Antibody variants against a Bacillaceae NUDIX domain-containing protein

The target was a NUDIX domain-containing protein from Bacillaceae: MYPRAKSLGLVIHKDLLLLEQYKGKHSNGEGNFYRPLGGTIEFGERSDWTVNREFKEELGTEVIIQRYLTCLENIFKINGDVGHEIFQIYLVDLKEEWMYDKPYLEVKEGTRFYKAHWVPIRKVLDGNEFIYPEGLTQIIKNYVLF

The starting antibody Fv, with its heavy chain (HC) and light chain (LC) each numbered sequentially, was: VH: QVQLQESGPGLVKPSETLSLTCTVSGFSSIVSYDHWVRQAPGKGLEWLGVISYAGNTIYNTPFTSRLTISVDTSKNQFSLKLSSVTAADTAVYYCARLDLPNTFHWGQGTLVTVSS VL: EIVLTQSPDFQSVTPKEKVTITCRASQSVFQSLHWYQQKPDQSPKLLIKHASILESGIPSRFSGSGSGTDFTLTINSLEAEDAATYYCQQQYDPRLTFGQGTKLEIK

Predicted structure:
Amino acid sequence: MYPRAKSLGLVIHKDLLLLEQYKGKHSNGEGNFYRPLGGTIEFGERSDWTVNREFKEELGTEVIIQRYLTCLENIFKINGDVGHEIFQIYLVDLKEEWMYDKPYLEVKEGTRFYKAHWVPIRKVLDGNEFIYPEGLTQIIKNYVLF
Amino acid sequence: QVQLQESGPGLVKPSETLSLTCTVSGFSSIVSYDHWVRQAPGKGLEWLGVISYAGNTIYNTPFTSRLTISVDTSKNQFSLKLSSVTAADTAVYYCARLDLPNTFHWGQGTLVTVSS
Amino acid sequence: EIVLTQSPDFQSVTPKEKVTITCRASQSVFQSLHWYQQKPDQSPKLLIKHASILESGIPSRFSGSGSGTDFTLTINSLEAEDAATYYCQQQYDPRLTFGQGTKLEIK
Repeated sequence: MYPRAKSLGLVIHKDLLLLEQYKGKHSNGEGNFYRPLGGTIEFGERSDWTVNREFKEELGTEVIIQRYLTCLENIFKINGDVGHEIFQIYLVDLKEEWMYDKPYLEVKEGTRFYKAHWVPIRKVLDGNEFIYPEGLTQIIKNYVLF
Repeated sequence: QVQLQESGPGLVKPSETLSLTCTVSGFSSIVSYDHWVRQAPGKGLEWLGVISYAGNTIYNTPFTSRLTISVDTSKNQFSLKLSSVTAADTAVYYCARLDLPNTFHWGQGTLVTVSS
Repeated sequence: EIVLTQSPDFQSVTPKEKVTITCRASQSVFQSLHWYQQKPDQSPKLLIKHASILESGIPSRFSGSGSGTDFTLTINSLEAEDAATYYCQQQYDPRLTFGQGTKLEIK
């Protein structure tokens, strides 16, 4: 058993974040929660390459890397099982500009489909919507504030 | 469409404070970054500093002691004060707003001459 | 501080020729580099955003390429109206920096 290395792309448009919606159990309860798009860093792959590849696979768009934000480490328990994830977090733009005009985007993860929604930043910062990984809200606060 | 307009005196005496205001109209994002850039006659573009929507500032190193950038969100304005000016501060001053994801909107620029 | 160095500083060019301007960053800026055109007595005009994306309304003879530290602006068939000064600008760091400029004149 070893930590999973992942790379995530945070997309900010005006006062909105592009976040994938999930339902189920999470660290703060049960119900809706959100995550930025991204995925597993493959062996031999740089994390900035990972975020671009994952956006191509899941949304059908390349991304433009604006900034490397940070590395987050998350250790958690769900149903008695320990999860351990290490995240490289990038601020990115979608290369396909028309996607910014859609109310949501369809996300393909393997054979499953999810929705990515434009979520108001204020709802995330005020704690009205839960986002993961843990610590990401503070990173958004720090970047938005400087 | 976002539009930016610089305003303020075009002539400032040496040793006094240069003061400019940028008024932003049109679309407005709550997450934006407001910049000042200047260009002395015949010279390149020089970045002065930035203020975030939350009021946090970063100034270019040579200007740290003389420059103040502030924002008035109620008026959708941001401002520049540069103290103790000399003839070297004569330039066209531009305001600019960065709206995420990465659209810069530039003002038209205003010439400020520092002269007796 | 991210230093941007343009080359050349100045170039005299015949209409219809291909023009290449380079910009080298002192550290990687990924694709967060933009190109501006500035004509005398005018504000800078965005040409190319994010290294390679042509801004709306800009003629297709302009193109940009590169990522990381090395970037190129190309004008494939120079027109007289392209006589101007060209600047690169990085936006990776909130402390924005500009290249020193490349002035193009028509022979």

All structures and binding effects described here, however reasonable they seem, were computed rather than measured.

The first variant changed Q to V at LC position 31, and it ranked lower than the starting design. LC Q31 had formed a hydrogen bond to the backbone of target I65. Valine is shorter and has no polar group to offer, so losing that bond was a likely cause, although the variant could not be placed reliably on the target. The starting design remained the parent sequence.

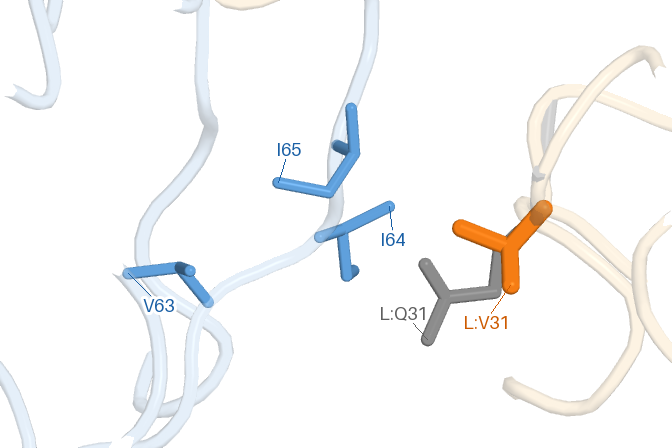
Q to V at LC position 31, overlaid on the parent pose near target V63, I64 and I65, with the old side chain gray, the new one orange and target residues blue. Each close-up shows one of several predicted models, with close polar atoms joined by dashes; some don't hold up in repeat predictions, and the text doesn't count them.

Mutating K to N at LC position 49 was predicted to be harmful. This framework lysine had made a salt bridge with target E97, a reminder that residues outside the CDR loops can take part in an interface. Asparagine lacks both the charge and the reach of lysine, which probably mattered, but no trustworthy model of the complex emerged. Lysine was retained.

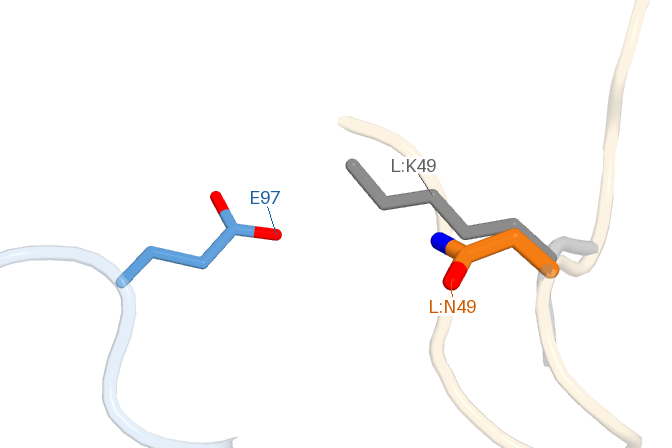
K to N at LC position 49, overlaid on the parent pose beside target E97.

The next variant combined S to G at HC position 29, V to Y at HC position 50 and S to G at HC position 52. Computed binding went down. In the parent sequence, HC S29 lay against target K14, while HC S52 rested on target F146 and HC V50 only grazed it. Glycines can loosen loops and a tyrosine can crowd its neighbours, but the variant's placement was uncertain and no single mutation could be blamed. All were dropped.

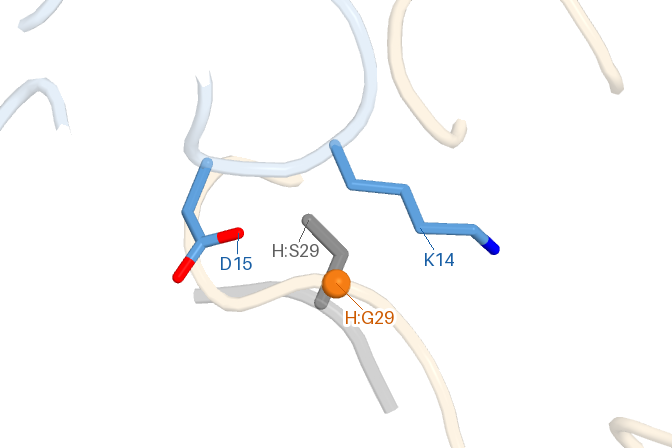
S to G at HC position 29, with target K14 and D15.

Changing P to Y at LC position 94, in CDR-L3, was predicted to stabilize the complex. Proline had packed against target R67 and F146. Tyrosine preserved that packing and added hydrogen bonds to target R67 and the backbone of target V144, while HC V31 came into contact with target L145. Either the aromatic ring or its hydroxyl could have supplied the benefit. This variant became the parent sequence.

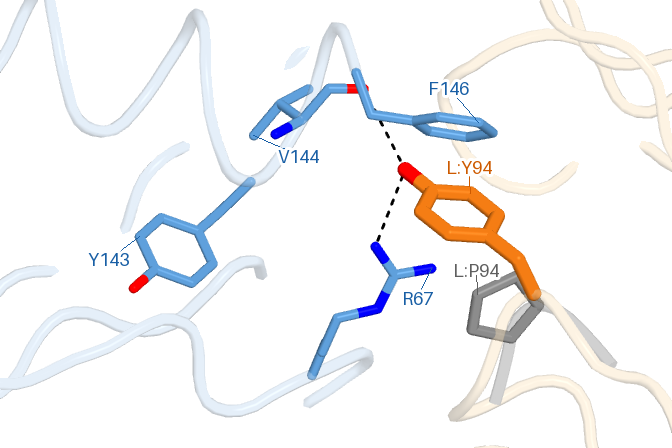
P to Y at LC position 94, among target R67, Y143, V144 and F146.

A variant pairing N to S at HC position 102 with Y to F at LC position 94 ranked higher. In CDR-H3, asparagine had leaned on target Q66, whereas the smaller serine hydrogen-bonded to target D93, whose carboxylate is a natural partner for a hydroxyl. LC F94 lost the tyrosine's hydrogen bonds and only brushed target R67 and Y143, and HC V31 parted from target L145. The contacts pointed toward serine, though this variant alone could not separate the mutations. Both were carried forward.

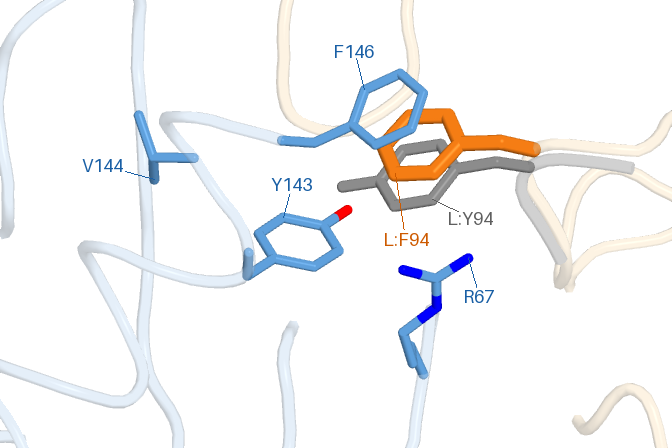
Y to F at LC position 94, with target R67, Y143, V144 and F146.

Reverting F to Y at LC position 94 left computed binding about the same. Tyrosine again bonded to the backbone of target V144 and met target F146, but its hydroxyl apparently added little overall. A hydrogen bond at an interface often just replaces one made with water. The comparison also implied that HC S102 accounted for the preceding gain. The parent sequence kept LC F94.

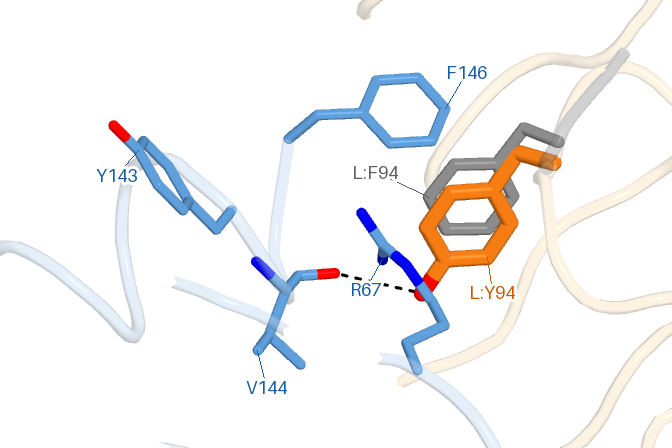
F to Y at LC position 94, beside target R67, Y143, V144 and F146.

The mutation Q to I at LC position 31 was predicted to be very harmful. In the parent sequence, this CDR-L1 glutamine touched target I64 and bonded to the backbone of target I65 through both its own backbone and its side chain. The isoleucine variant gave no dependable bound structure and was discarded. Together with the valine result, this suggested that the edge of this target strand suited a flexible polar side chain better than a branched hydrophobic one, despite the target's own isoleucines there.

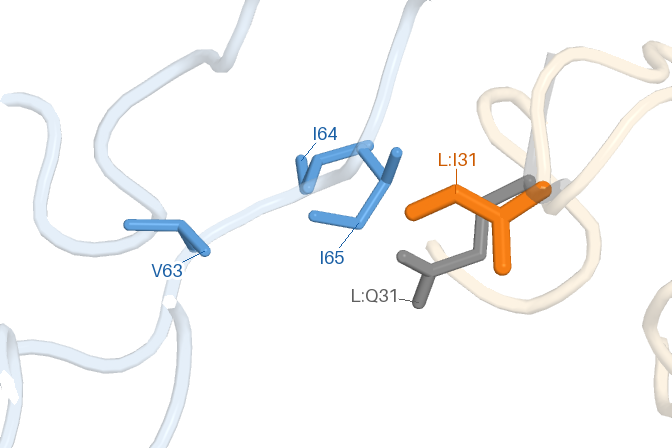
Q to I at LC position 31, overlaid on the parent pose near target V63, I64 and I65.

With P to L at HC position 101, computed binding went down sharply. The proline had sat against target I12 and D93, and the leucine variant could not be positioned with confidence. Proline restricts the backbone, so it may have held CDR-H3 in a suitable shape, or leucine may simply have been too large for the space. Proline stayed.

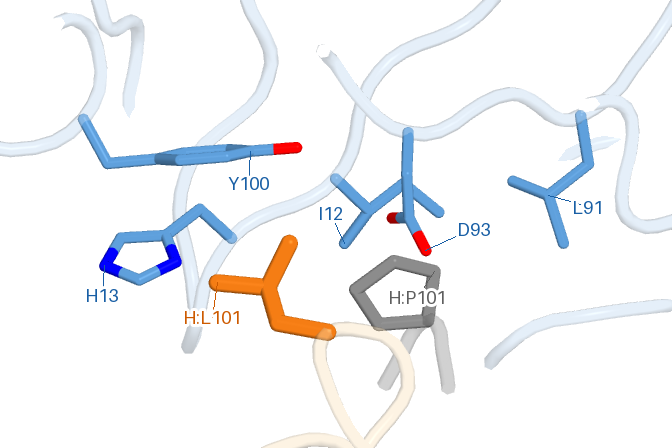
P to L at HC position 101, overlaid on the parent pose among target I12, H13, L91, D93 and Y100.

Changing Y to F at LC position 92 was predicted to destabilize the complex strongly. Phenylalanine still lay against target R67, but the hydrogen bond from the binder's backbone to that arginine disappeared. Since the mutation removed only a side-chain hydroxyl, the effect may have been indirect, through the seating of CDR-L3. The contacts did not fully explain so large a loss. Tyrosine was kept, its hydroxyl mattering far more here than at LC position 94.

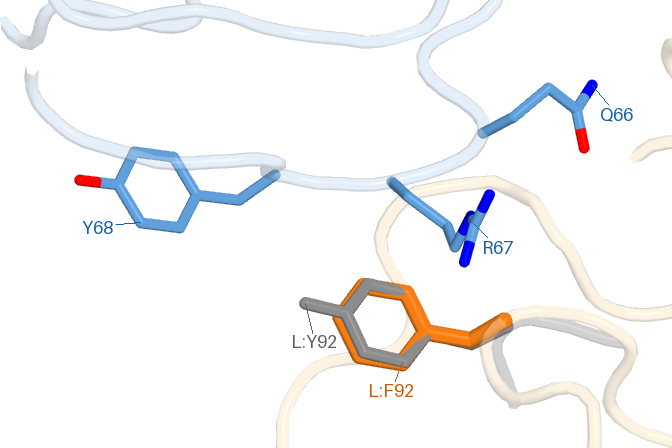
Y to F at LC position 92, with target Q66, R67 and Y68.

The variant with S to P at HC position 102 ranked lower. The hydrogen bond to target D93 gave way to packing against target Q66, and HC S52 lost its bond to the backbone of target F146. Proline has neither a hydroxyl nor a backbone NH to donate, which plausibly made it a poor partner for the aspartate. The parent sequence was unchanged.

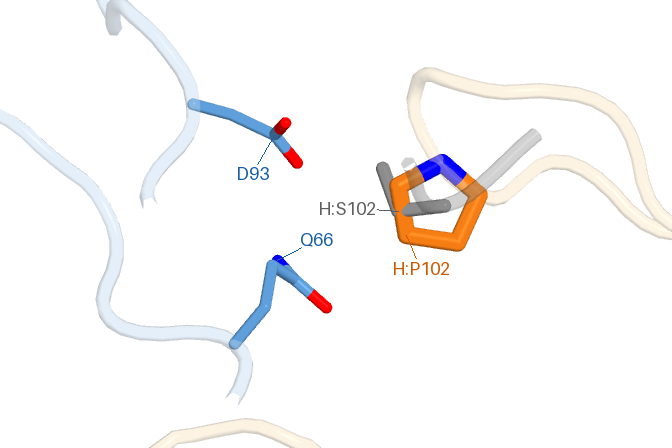
S to P at HC position 102, near target Q66 and D93.

Mutating Y to R at HC position 53, in CDR-H2, was predicted to be helpful. Tyrosine had rested on target L145, yet arginine made no lasting contact with the target. Elsewhere, HC I30 gained packing against target I121 and L145, while HC S52 lost its bond to the backbone of target F146 and LC F30 left target Y68. Removing the ring may have let the neighbouring loop settle onto the hydrophobic surface, but the contacts gave no clear explanation. HC R53 entered the parent sequence.

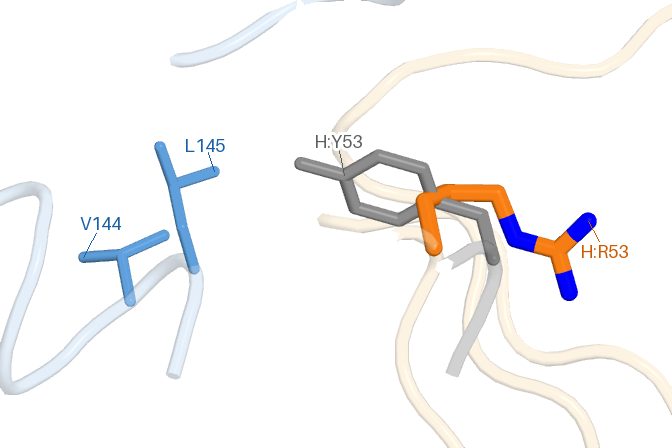
Y to R at HC position 53, with target V144 and L145.

Combining R to P at HC position 53 with F to Y at LC position 94 was predicted to be harmless, with no real gain. HC P53 packed against target L145, and LC Y94 added a bond to the backbone of target Y143. HC S52 and HC A54 bonded to the backbones of target F146 and L145, respectively. HC V31 replaced HC I30 against target L145, and LC S32 lost its packing on target Q66. The richer hydrogen bonding did not raise the ranking, and neither mutation was adopted.

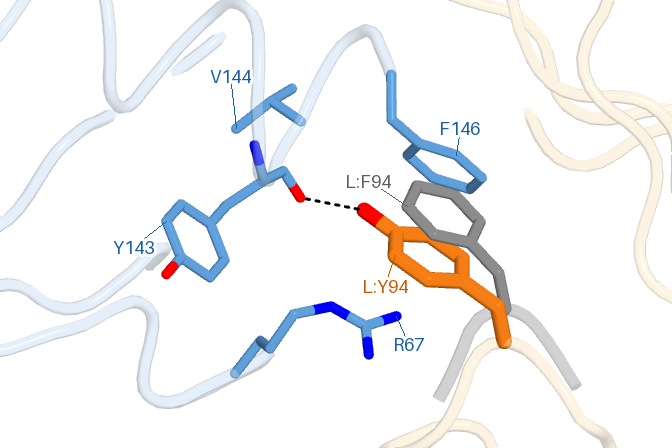
F to Y at LC position 94, near target R67, Y143, V144 and F146.

Another variant carried S to K at HC position 29, F to W at LC position 30 and F to Y at LC position 94, and it ranked lower. Like serine, HC K29 only skimmed target K14 and D15. LC W30 met target D48, I65 and Y90 just as phenylalanine had, and LC Y94 again bonded to the backbone of target Y143. Because that tyrosine had been tolerated before, suspicion fell on the lysine or tryptophan, which added bulk without finding new partners. The variant was set aside.

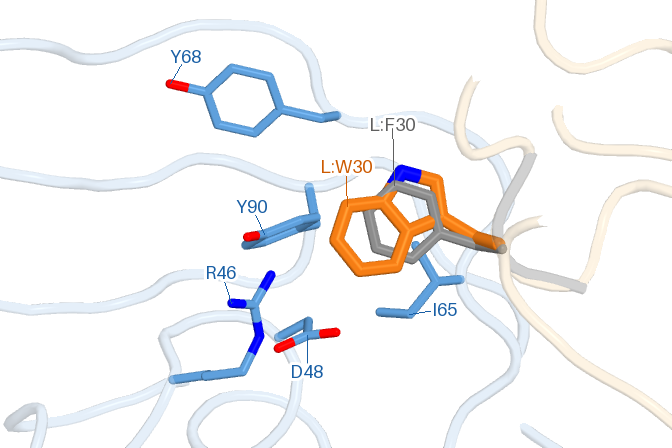
F to W at LC position 30, among target R46, D48, I65, Y68 and Y90.

After Y to R at HC position 33, in CDR-H1, computed binding was essentially unchanged. Tyrosine had packed against target F146 and bonded to the backbone of target V144. Arginine kept the packing and bonded to the backbone of target Y143 instead, while CDR-H3 picked up contacts with target I12, L91 and V144. Either long side chain, each ending in a hydrogen-bond donor, seemed able to fill the role. The parent sequence retained tyrosine.

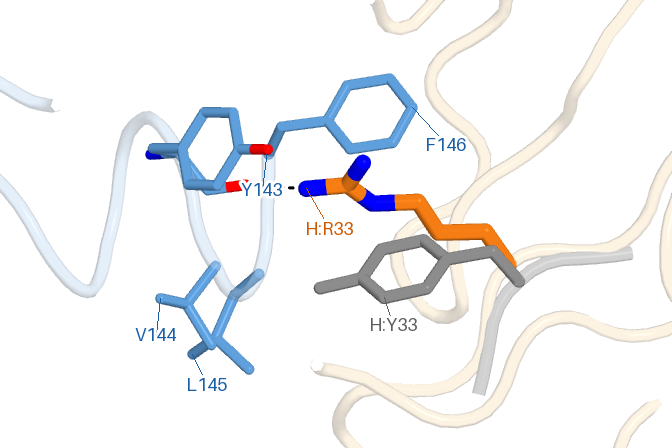
Y to R at HC position 33, with target Y143, V144, L145 and F146.

The variant with F to G at LC position 94 ranked far lower. In this parent sequence the ring lay against target R67 and F146, whereas glycine scarcely reached the arginine. New contacts elsewhere, including HC L100 with target L91, did not compensate. Considered alongside proline, tyrosine and phenylalanine, glycine suggested that aromatic bulk was what this position needed, although added loop flexibility may also have hurt. The mutation was rejected.

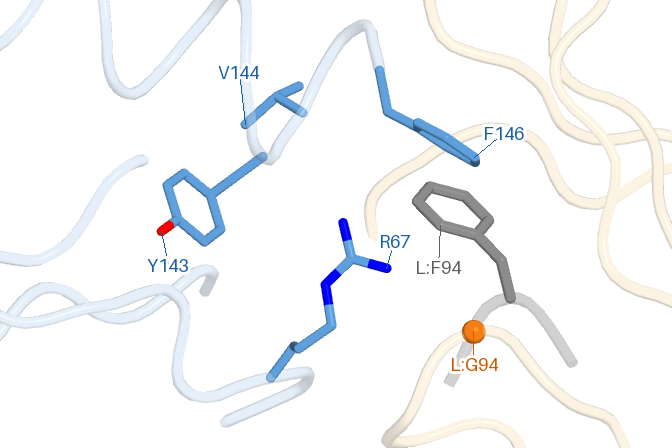
F to G at LC position 94, beside target R67, Y143, V144 and F146.

Together, V to Y at HC position 31 and S to L at HC position 102 were predicted to destabilize the complex. Valine had contacted target I12 and K14. Tyrosine reached target D15, I121, V144 and L145 instead, apparently displacing HC I30 from target I121 and L145. HC S102, only lightly touching target D93 in this parent sequence, gave way to a leucine against target Q66. Either mutation could have caused the loss, and neither was kept.

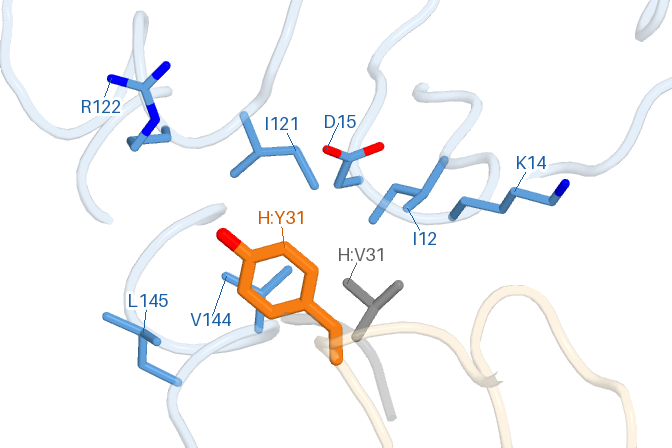
V to Y at HC position 31, among target I12, K14, D15, I121, V144 and L145.

A variant joined R to P at HC position 53, Q to R at LC position 91 and F to Y at LC position 94. Computed binding went up. HC P53 met target L145, where arginine had lacked a steady partner, and HC S52, HC A54 and LC Y94 gained bonds to the backbone of the target's C-terminal segment. The same proline and tyrosine had been neutral without LC R91, so the arginine appeared to make the difference, at least in their company. The contacts did not show why: LC Q91 had made no steady contact, LC R91 only grazed target Q66, and LC S32 lost its hydrogen bond and packing there. All three mutations were kept.

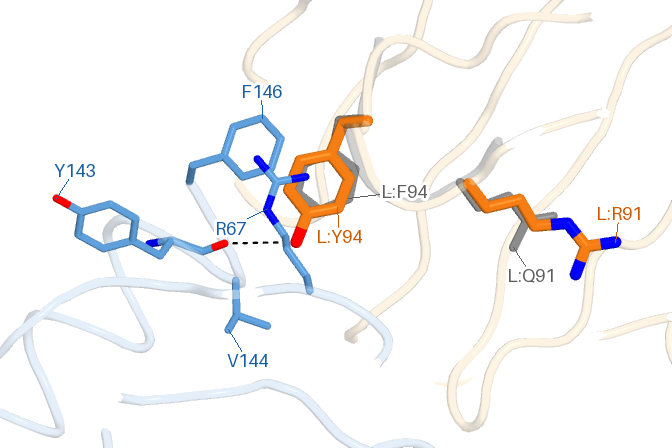
F to Y at LC position 94 and Q to R at LC position 91, with target R67, Y143, V144 and F146.

That variant was the best overall and ranked far higher than the starting design, from which it differed by HC P53, HC S102, LC R91 and LC Y94. Its sequence was: VH: QVQLQESGPGLVKPSETLSLTCTVSGFSSIVSYDHWVRQAPGKGLEWLGVISPAGNTIYNTPFTSRLTISVDTSKNQFSLKLSSVTAADTAVYYCARLDLPSTFHWGQGTLVTVSS VL: EIVLTQSPDFQSVTPKEKVTITCRASQSVFQSLHWYQQKPDQSPKLLIKHASILESGIPSRFSGSGSGTDFTLTINSLEAEDAATYYCQQRYDYRLTFGQGTKLEIK

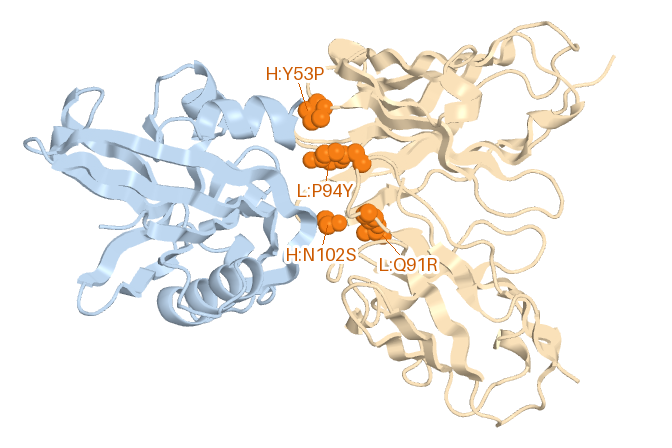
The whole final complex, with the target pale blue, the binder pale orange and side chains that differ from the start as orange spheres.

The predictions favored a binder that enclosed the target's C-terminal residues, Y143 to F146, packing against their side chains and hydrogen-bonding to their backbone. This called for an aromatic ring at LC position 94, either tyrosine or phenylalanine, against target R67 and F146. A long donor such as tyrosine or arginine served at HC position 33, and CDR-H2 lay along target L145 and F146, with HC P53 ranking best in the company of LC R91 and LC Y94.

Across the rest of the site, the predictions favored proline at HC position 101, a small donor at HC position 102 near target D93, tyrosine at LC position 92 beside target R67, and a positive charge at LC position 49 opposite target E97. Glutamine was preferred at LC position 31, although it was not among the final model's main contacts. The changes to avoid were branched hydrophobic residues at LC position 31, glycine at LC position 94, leucine at HC position 101, proline at HC position 102, and loss of the LC Y92 hydroxyl or the LC K49 charge. Extra bulk or extra hydrogen bonds did not by themselves guarantee better predicted binding.